Substitutions in a minibinder against a gamma carbonic anhydrase family protein

The starting design was a 67-residue helical minibinder, modelled with its first two helices against a gamma carbonic anhydrase family protein from an unclassified Elusimicrobiota bacterium. All structures and binding effects here were computed, and experiments might show otherwise.

Target: MIREFGGHKPTIHPSAFVHETAEIIGKVTLEKNASVWPYCVLRGDIAEILIGEGTNIQDNTVIHTNEGKPSILGKGISVGHSVVLHGCTVKDHCIIGMGAILLDGTVVEEECIIGAGAVLSPNTKVAKGSMALGVPARVVRPLRLDEIEHILWNAQEYLRLSDAHRKTSRKIF

Starting design: SERERLMRILATLRGDAREAERLIKRLEDKVKRGEASEEERERLERLKRIRGSLNARIETTIEQLMA

Here is the predicted structure of the unmutated complex.
Amino acid sequence: MIREFGGHKPTIHPSAFVHETAEIIGKVTLEKNASVWPYCVLRGDIAEILIGEGTNIQDNTVIHTNEGKPSILGKGISVGHSVVLHGCTVKDHCIIGMGAILLDGTVVEEECIIGAGAVLSPNTKVAKGSMALGVPARVVRPLRLDEIEHILWNAQEYLRLSDAHRKTSRKIF
Amino acid sequence: SERERLMRILATLRGDAREAERLIKRLEDKVKRGEASEEERERLERLKRIRGSLNARIETTIEQLMA
């Protein structure tokens, strides 16, 4: 469901895919070819939420913000199932592993992978091209070439999959 | 040390850049022969983007070593 809040309406590019069960509220921008999957909650009732071109927000992910701490995602990002993004910045071409938690003021630079279930403490910075794992998350090594390829491939596959859902998925009851 | 860390990063980046270049050349040849699939053409474009990113990171890492 797409909702206005406090006089602010979500801005959704016509090419973006938003599943009917997703909740999108207030100061939320979805750019070209972005996708938001079942049961996601994007609540832009404090600071804004921006979802860049070709970024996918997978099932049950929650995005919220804090005063002065918007949630800003760049291009070609895959955000796995059941992620919590809270007042953080994720730059272009990253994978955020399922179940990860990114807290206020965290910055994930370009071409990073955040491991499944990882927790980025407030204000954590993850340098470009890094693999970060654990609780609390730490950079453990640079990404390999095949991992960088996988980031780009995965975002393209979600774009194809969202198009397939738009064309072939219908409510029966 | 910081210098040792940067040297290891640089070696990794250079190795990956050489591998990306080899893959690009192989795929470009397939495209030239009309033998590349749609997926192979898409992979070629991804690898070209990655080559650009790796080269930029190499430059940055060298600058850090020279500082």
């Amino acid at each position: 469901m797409i909702r206005e809040f406090g006089g602010h309406k979500p801005t959704i590019h016509p090419s973006a895919f938003v599943h009917e069960t997703a909740e999108i509220i207030g100061k939320v921008t979805l750019e070209k070819n972005a996708s938001v999957w079942p049961y996601c909650v994007l609540r832009g009732d404090i600071a804004e939420i921006l979802i860049g071109e070709g970024t996918n927000i997978q099932d049950n992910t929650v995005i919220h913000t804090n005063e002065g701490k918007p949630s800003i995602l760049g291009k070609g990002i895959s955000v796995g199932h059941s992620v919590v993004l809270h007042g953080c910045t994720v730059k272009d071409h990253c994978i955020i592993g399922m179940g990860a938690i990114l807290l206020d003021g965290t910055v994930v630079e370009e071409e990073c992978i955040i491991g499944a279930g990882a927790v980025l403490s407030p204000n954590t910075k993850v340098a470009k091209g890094s693999m970060a794992l654990g609780v609390p998350a730490r950079v453990v090594r640079p990404l390999r070439l095949d991992e960088i390829e996988h980031i780009l491939w995965n975002a393209q596959e979600y774009l194809r999959l969202s198009d397939a859902h738009r064309k072939t998925s219908r409510k029966i009851f | 040390s910081e210098r040792e860390r940067l040297m290891r990063i640089l070696a990794t980046l250079r190795g990956d850049a050489r591998e990306a270049e080899r893959l690009i050349k192989r795929l470009e040849d397939k495209v030239k022969r009309g033998e590349a699939s749609e997926e192979e053409r898409e992979r070629l474009e991804r690898l070209k983007r990655i080559r650009g990113s790796l080269n930029a990171r190499i430059e940055t890492t060298i600058e850090q070593l020279m500082a």

Binder helix 2 lay along a target helix, with I50 against the target's L145, I148, E149 and L152. Binder residues E42 and R43 formed salt bridges to that helix, while S53 and R57 reached target loops. From binder helix 1, D16, E19 and A20 gathered around target L145. Each mutant was compared with its parent, the best design up to that point.

E39I was predicted to destabilize the complex greatly. The binder's E39, in helix 2, had only grazed target W153, yet the mutant could not be placed confidently on the target. So faint a contact did not explain the loss.

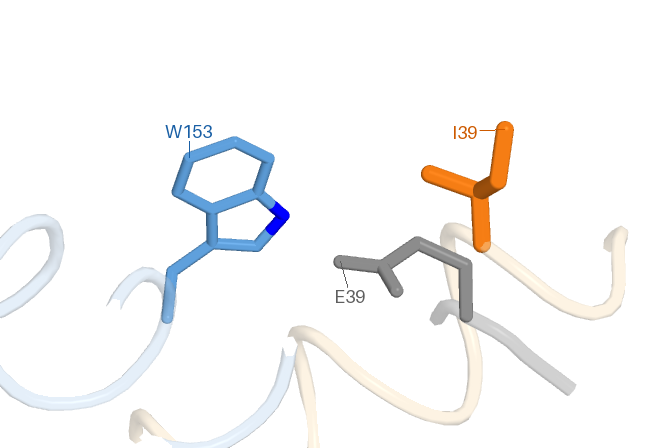
E39I near target W153, with the old side chain gray, the new one orange and target residues blue. Only one of the repeated predictions is pictured each time, with dashes for its possible hydrogen bonds; the discussion ignores those that don't recur across predictions.

When I50L was introduced, predicted binding weakened sharply. Isoleucine had nestled among target L145, I148, E149 and L152, whereas leucine gave no reliable pose. The two are equally large but branch at different carbons, which suggested that shape mattered here.

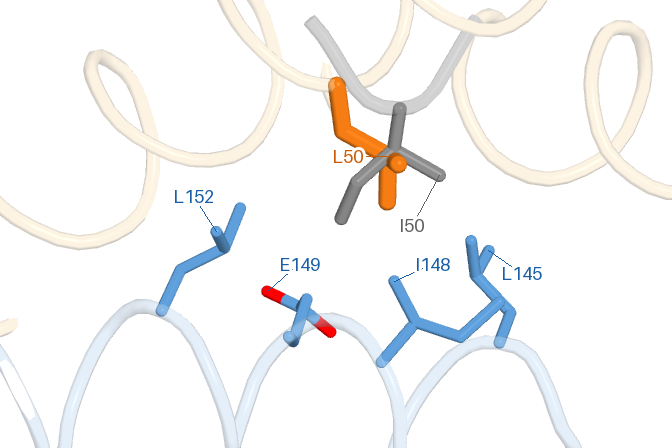
I50L with target L145, I148, E149 and L152.

E42Y appeared highly detrimental to modelled binding. Tyrosine rested on target Q156, giving up the glutamate's salt bridge to target R160. The binder's E39 took over that bridge, but its R46 stopped packing against Q156. The ring may have disturbed a well-arranged polar patch.

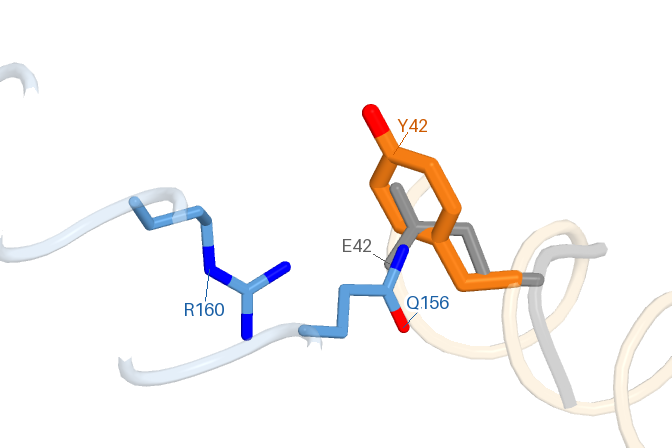
E42Y with target Q156 and R160.

E19D seemed to leave predicted affinity far lower. Glutamate had leaned on target L145, and with aspartate the binder's position became uncertain. The charge was unchanged, so the extra methylene was probably needed to reach the leucine.

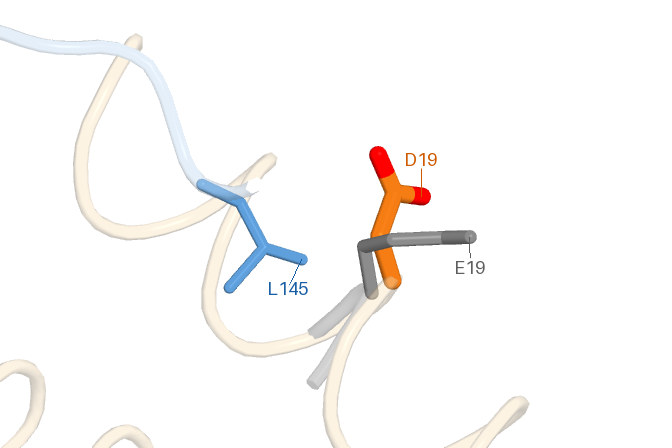
E19D beside target L145.

For R57Q, the prediction was strongly unfavorable. Arginine had lain against the target's loop residue K128, but no dependable complex emerged with glutamine, which is shorter and neutral. Either the reach or the charge could have mattered.

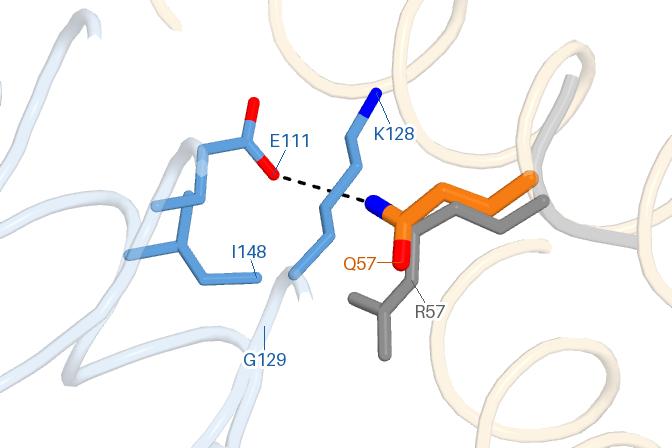
R57Q with target E111, K128, G129 and I148.

The R49F mutant was predicted to bind more strongly than the parent. Arginine had touched only target L152, while phenylalanine kept that contact and added target H93. A flat, nonpolar ring plausibly covered these residues better than a flexible, charged chain. R49F was carried forward.

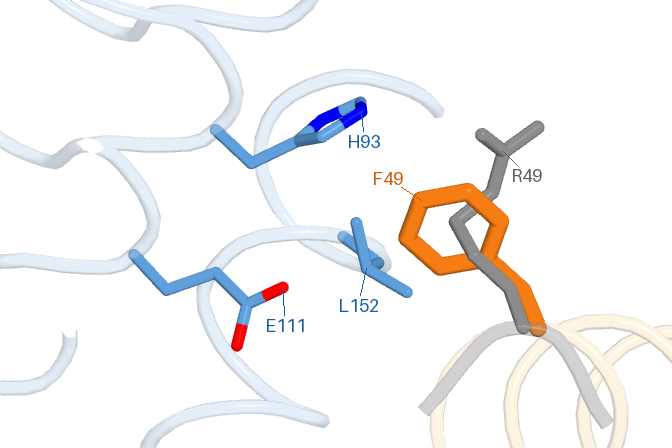
R49F with target H93, E111 and L152.

R46K severely destabilized the modelled complex. Arginine had stretched across target L152, W153 and Q156 and hydrogen-bonded to Q156; lysine yielded no trustworthy pose. Since both are positive, the likely loss was the broad guanidinium group, which can pack and donate hydrogen bonds at once.

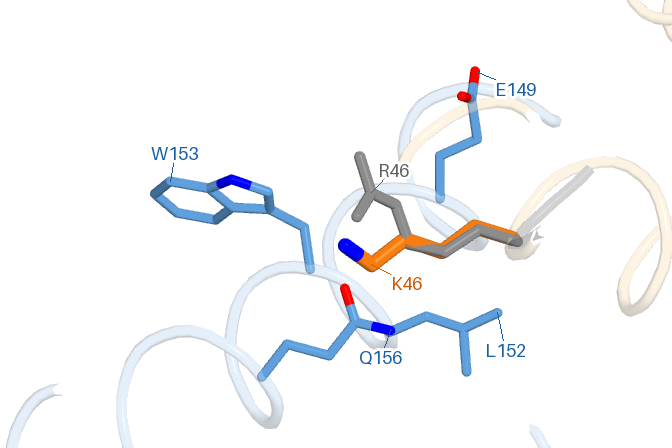
R46K laid onto the parent's pose, with target E149, L152, W153 and Q156.

With T12V, predicted binding improved. Threonine, in binder helix 1, had made no lasting contact, but valine settled against the target's P142. Exchanging a hydroxyl for a methyl preserved the shape and presumably suited the nonpolar proline ring. T12V joined R49F in the parent.

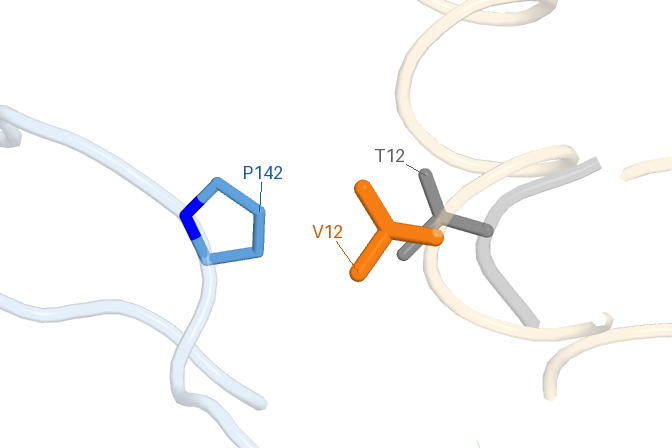
T12V beside target P142.

S53Q appeared detrimental to predicted binding. Serine had hydrogen-bonded to the target's loop residue E111, which glutamine hardly touched. The longer side chain probably could not put its donor where the small hydroxyl had been.

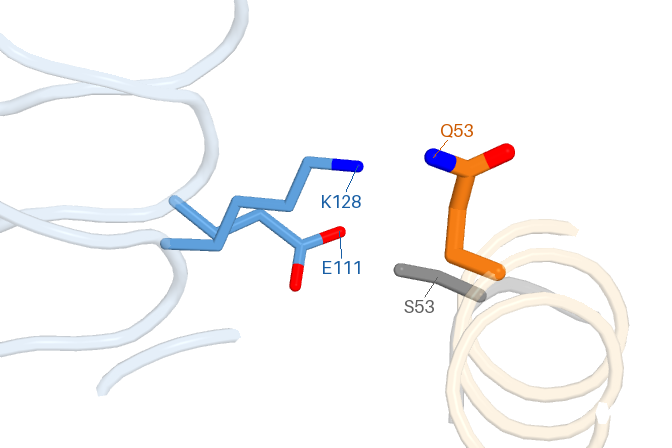
S53Q with target E111 and K128.

R43K left computed affinity much lower. Lysine still touched target E149 but lost the arginine's salt bridge to it. The binder's R46 formed that bridge instead, and its L47 lost contact with E149. Positive charge alone was apparently not enough to hold this arrangement.

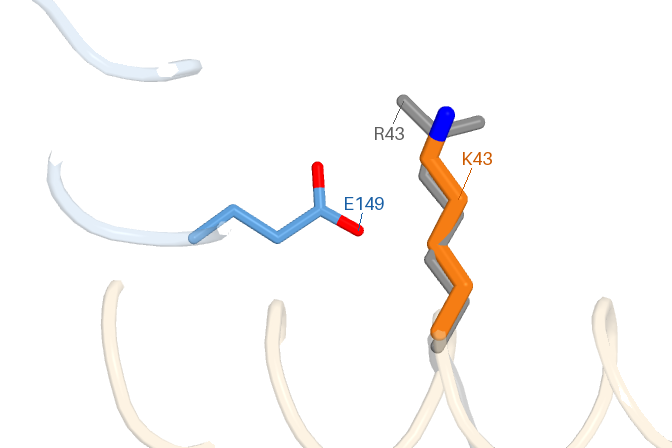
R43K beside target E149.

L47E was scored as very unfavorable in the predictions. Leucine had packed against target E149, and the glutamate mutant had no well-defined placement. Setting one carboxylate beside another probably brought repulsion as well as removing nonpolar surface.

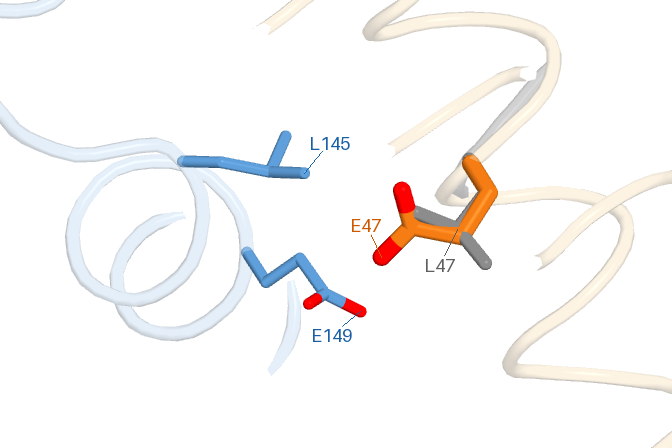
L47E laid onto the parent's pose, with target L145 and E149.

The I50V mutant was expected to bind less strongly than the parent. In this parent, isoleucine contacted target I148, E149 and L152; valine kept I148 and E149 but traded L152 for L145. Valine retains isoleucine's branch point with one carbon fewer, and it cost less than leucine had, suggesting that both branching and reach counted.

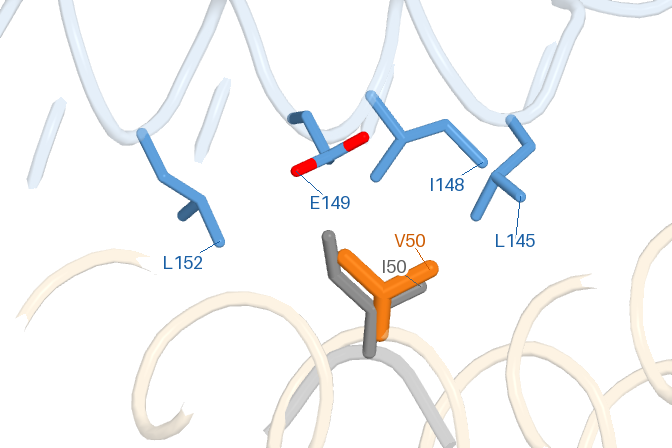
I50V with target L145, I148, E149 and L152.

A20I was computed to destabilize the complex substantially. Isoleucine touched target L145 as alanine had, but the binder's E19 lost L145 and its L47 lost target E149, although R43 gained packing there. The added bulk seemed to push neighboring side chains out of place.

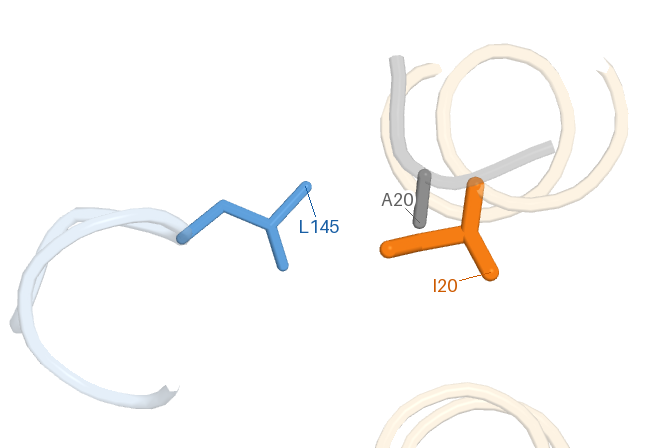
A20I beside target L145.

When R57E was introduced, modelled binding fell steeply. Glutamate still lay against target K128, and the binder's S53 even gained a hydrogen bond to that lysine, so the contacts did not account for the result. Like glutamine, glutamate lacked arginine's length and positive charge, and pairing it with a lysine did not compensate.

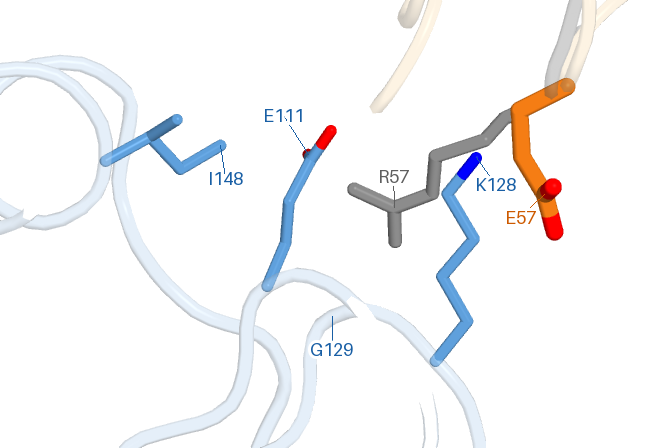
R57E with target E111, K128, G129 and I148.

D16N appeared beneficial to predicted binding. Asparagine kept the aspartate's packing on target L145 and added hydrogen bonds to the backbone of target L143 and L145, while the binder's L47 also came to touch L145. An amide can both donate and accept hydrogen bonds, whereas a carboxylate only accepts, which likely made it the better backbone partner. D16N was kept alongside T12V and R49F.

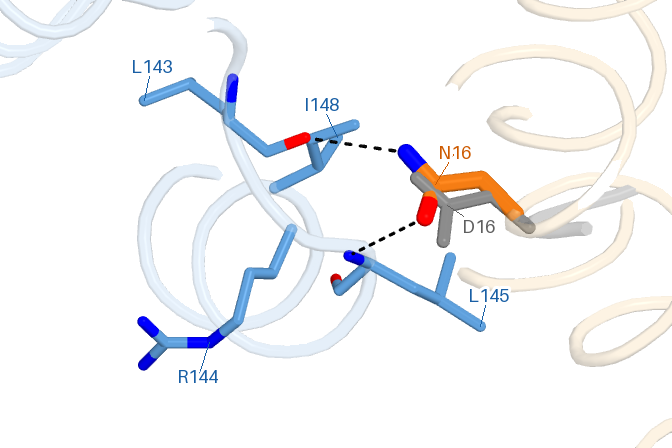
D16N with target L143, R144, L145 and I148.

R43H seemed to leave predicted affinity lower. Histidine replaced the salt bridge to target E149 with a hydrogen bond. The penalty was milder than lysine's had been, perhaps because a direct polar link survived, though the two mutants had different parents.

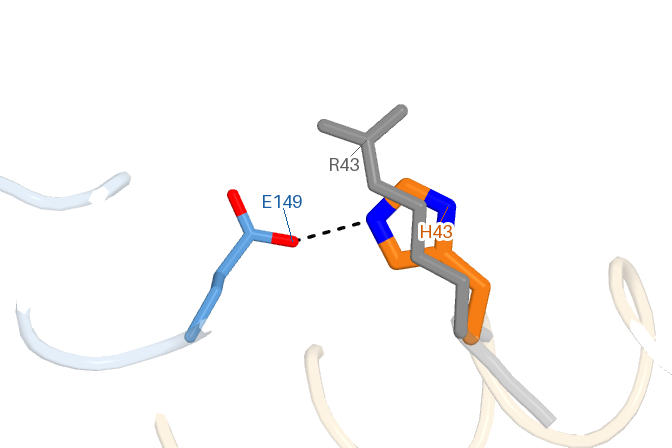
R43H beside target E149.

F49W had essentially no predicted effect. Tryptophan kept the phenylalanine's contacts with target H93 and L152 and also reached target E111. The site evidently accommodated either ring, but the added contact brought no clear gain, and the parent kept F49.

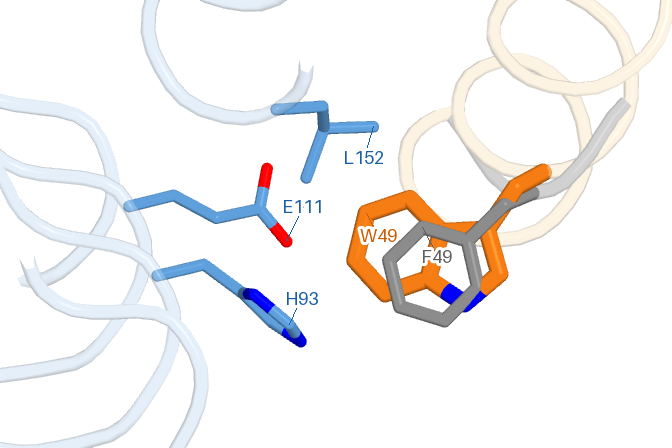
F49W with target H93, E111 and L152.

The L54F mutant was predicted to bind far less strongly than the parent. Leucine had just brushed target L145 and I148, and phenylalanine packed against both. However, the binder's N16 lost its hydrogen bond to the backbone of target L145, and its R57 lost one that the parent made to the backbone of target K128. The ring may have wedged the partners apart.

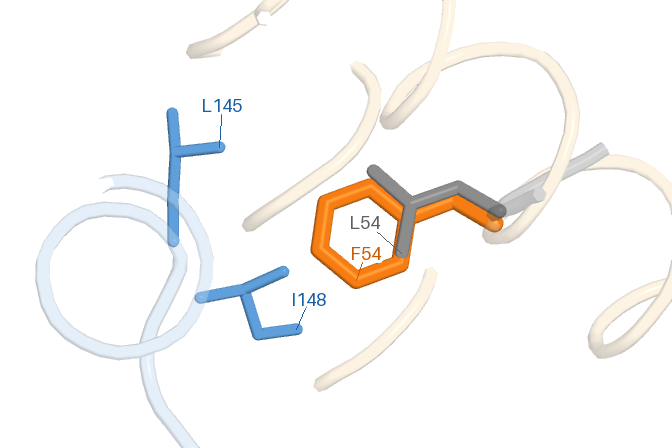
L54F with target L145 and I148.

The best design overall was T12V+D16N+R49F. It was predicted to bind far better than the starting design, and its interface was modelled with confidence.

Final design: SERERLMRILAVLRGNAREAERLIKRLEDKVKRGEASEEERERLERLKFIRGSLNARIETTIEQLMA

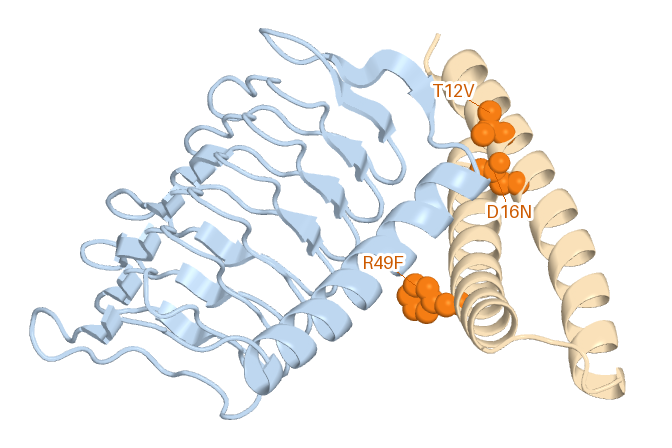
The final complex, with the target pale blue, the binder pale orange and the side chains that differ from the start as orange spheres.

Against this target, the predictions favored a closely fitted nonpolar center on the helix bearing L145, I148 and L152. In the binder, that meant isoleucine at 50, leucine at 47, a small alanine at 20 and a glutamate at 19 long enough to reach target L145. Around this center, they favored valine at 12 against target P142 and an aromatic ring at 49 over target H93 and L152.

The favored polar residues were equally specific: binder N16 for the backbone of target L143 and L145, E42 for target R160, and S53 for target E111. Arginine was preferred at binder positions 43, 46 and 57, facing target E149, W153 with Q156, and K128 respectively.

The predictions argued against extra bulk at binder positions 20, 53 and 54, an acid at 47, isoleucine in place of E39, and lysine as a stand-in for arginine at 43 or 46. The new contacts they rewarded were those that left the existing packing and polar links in place.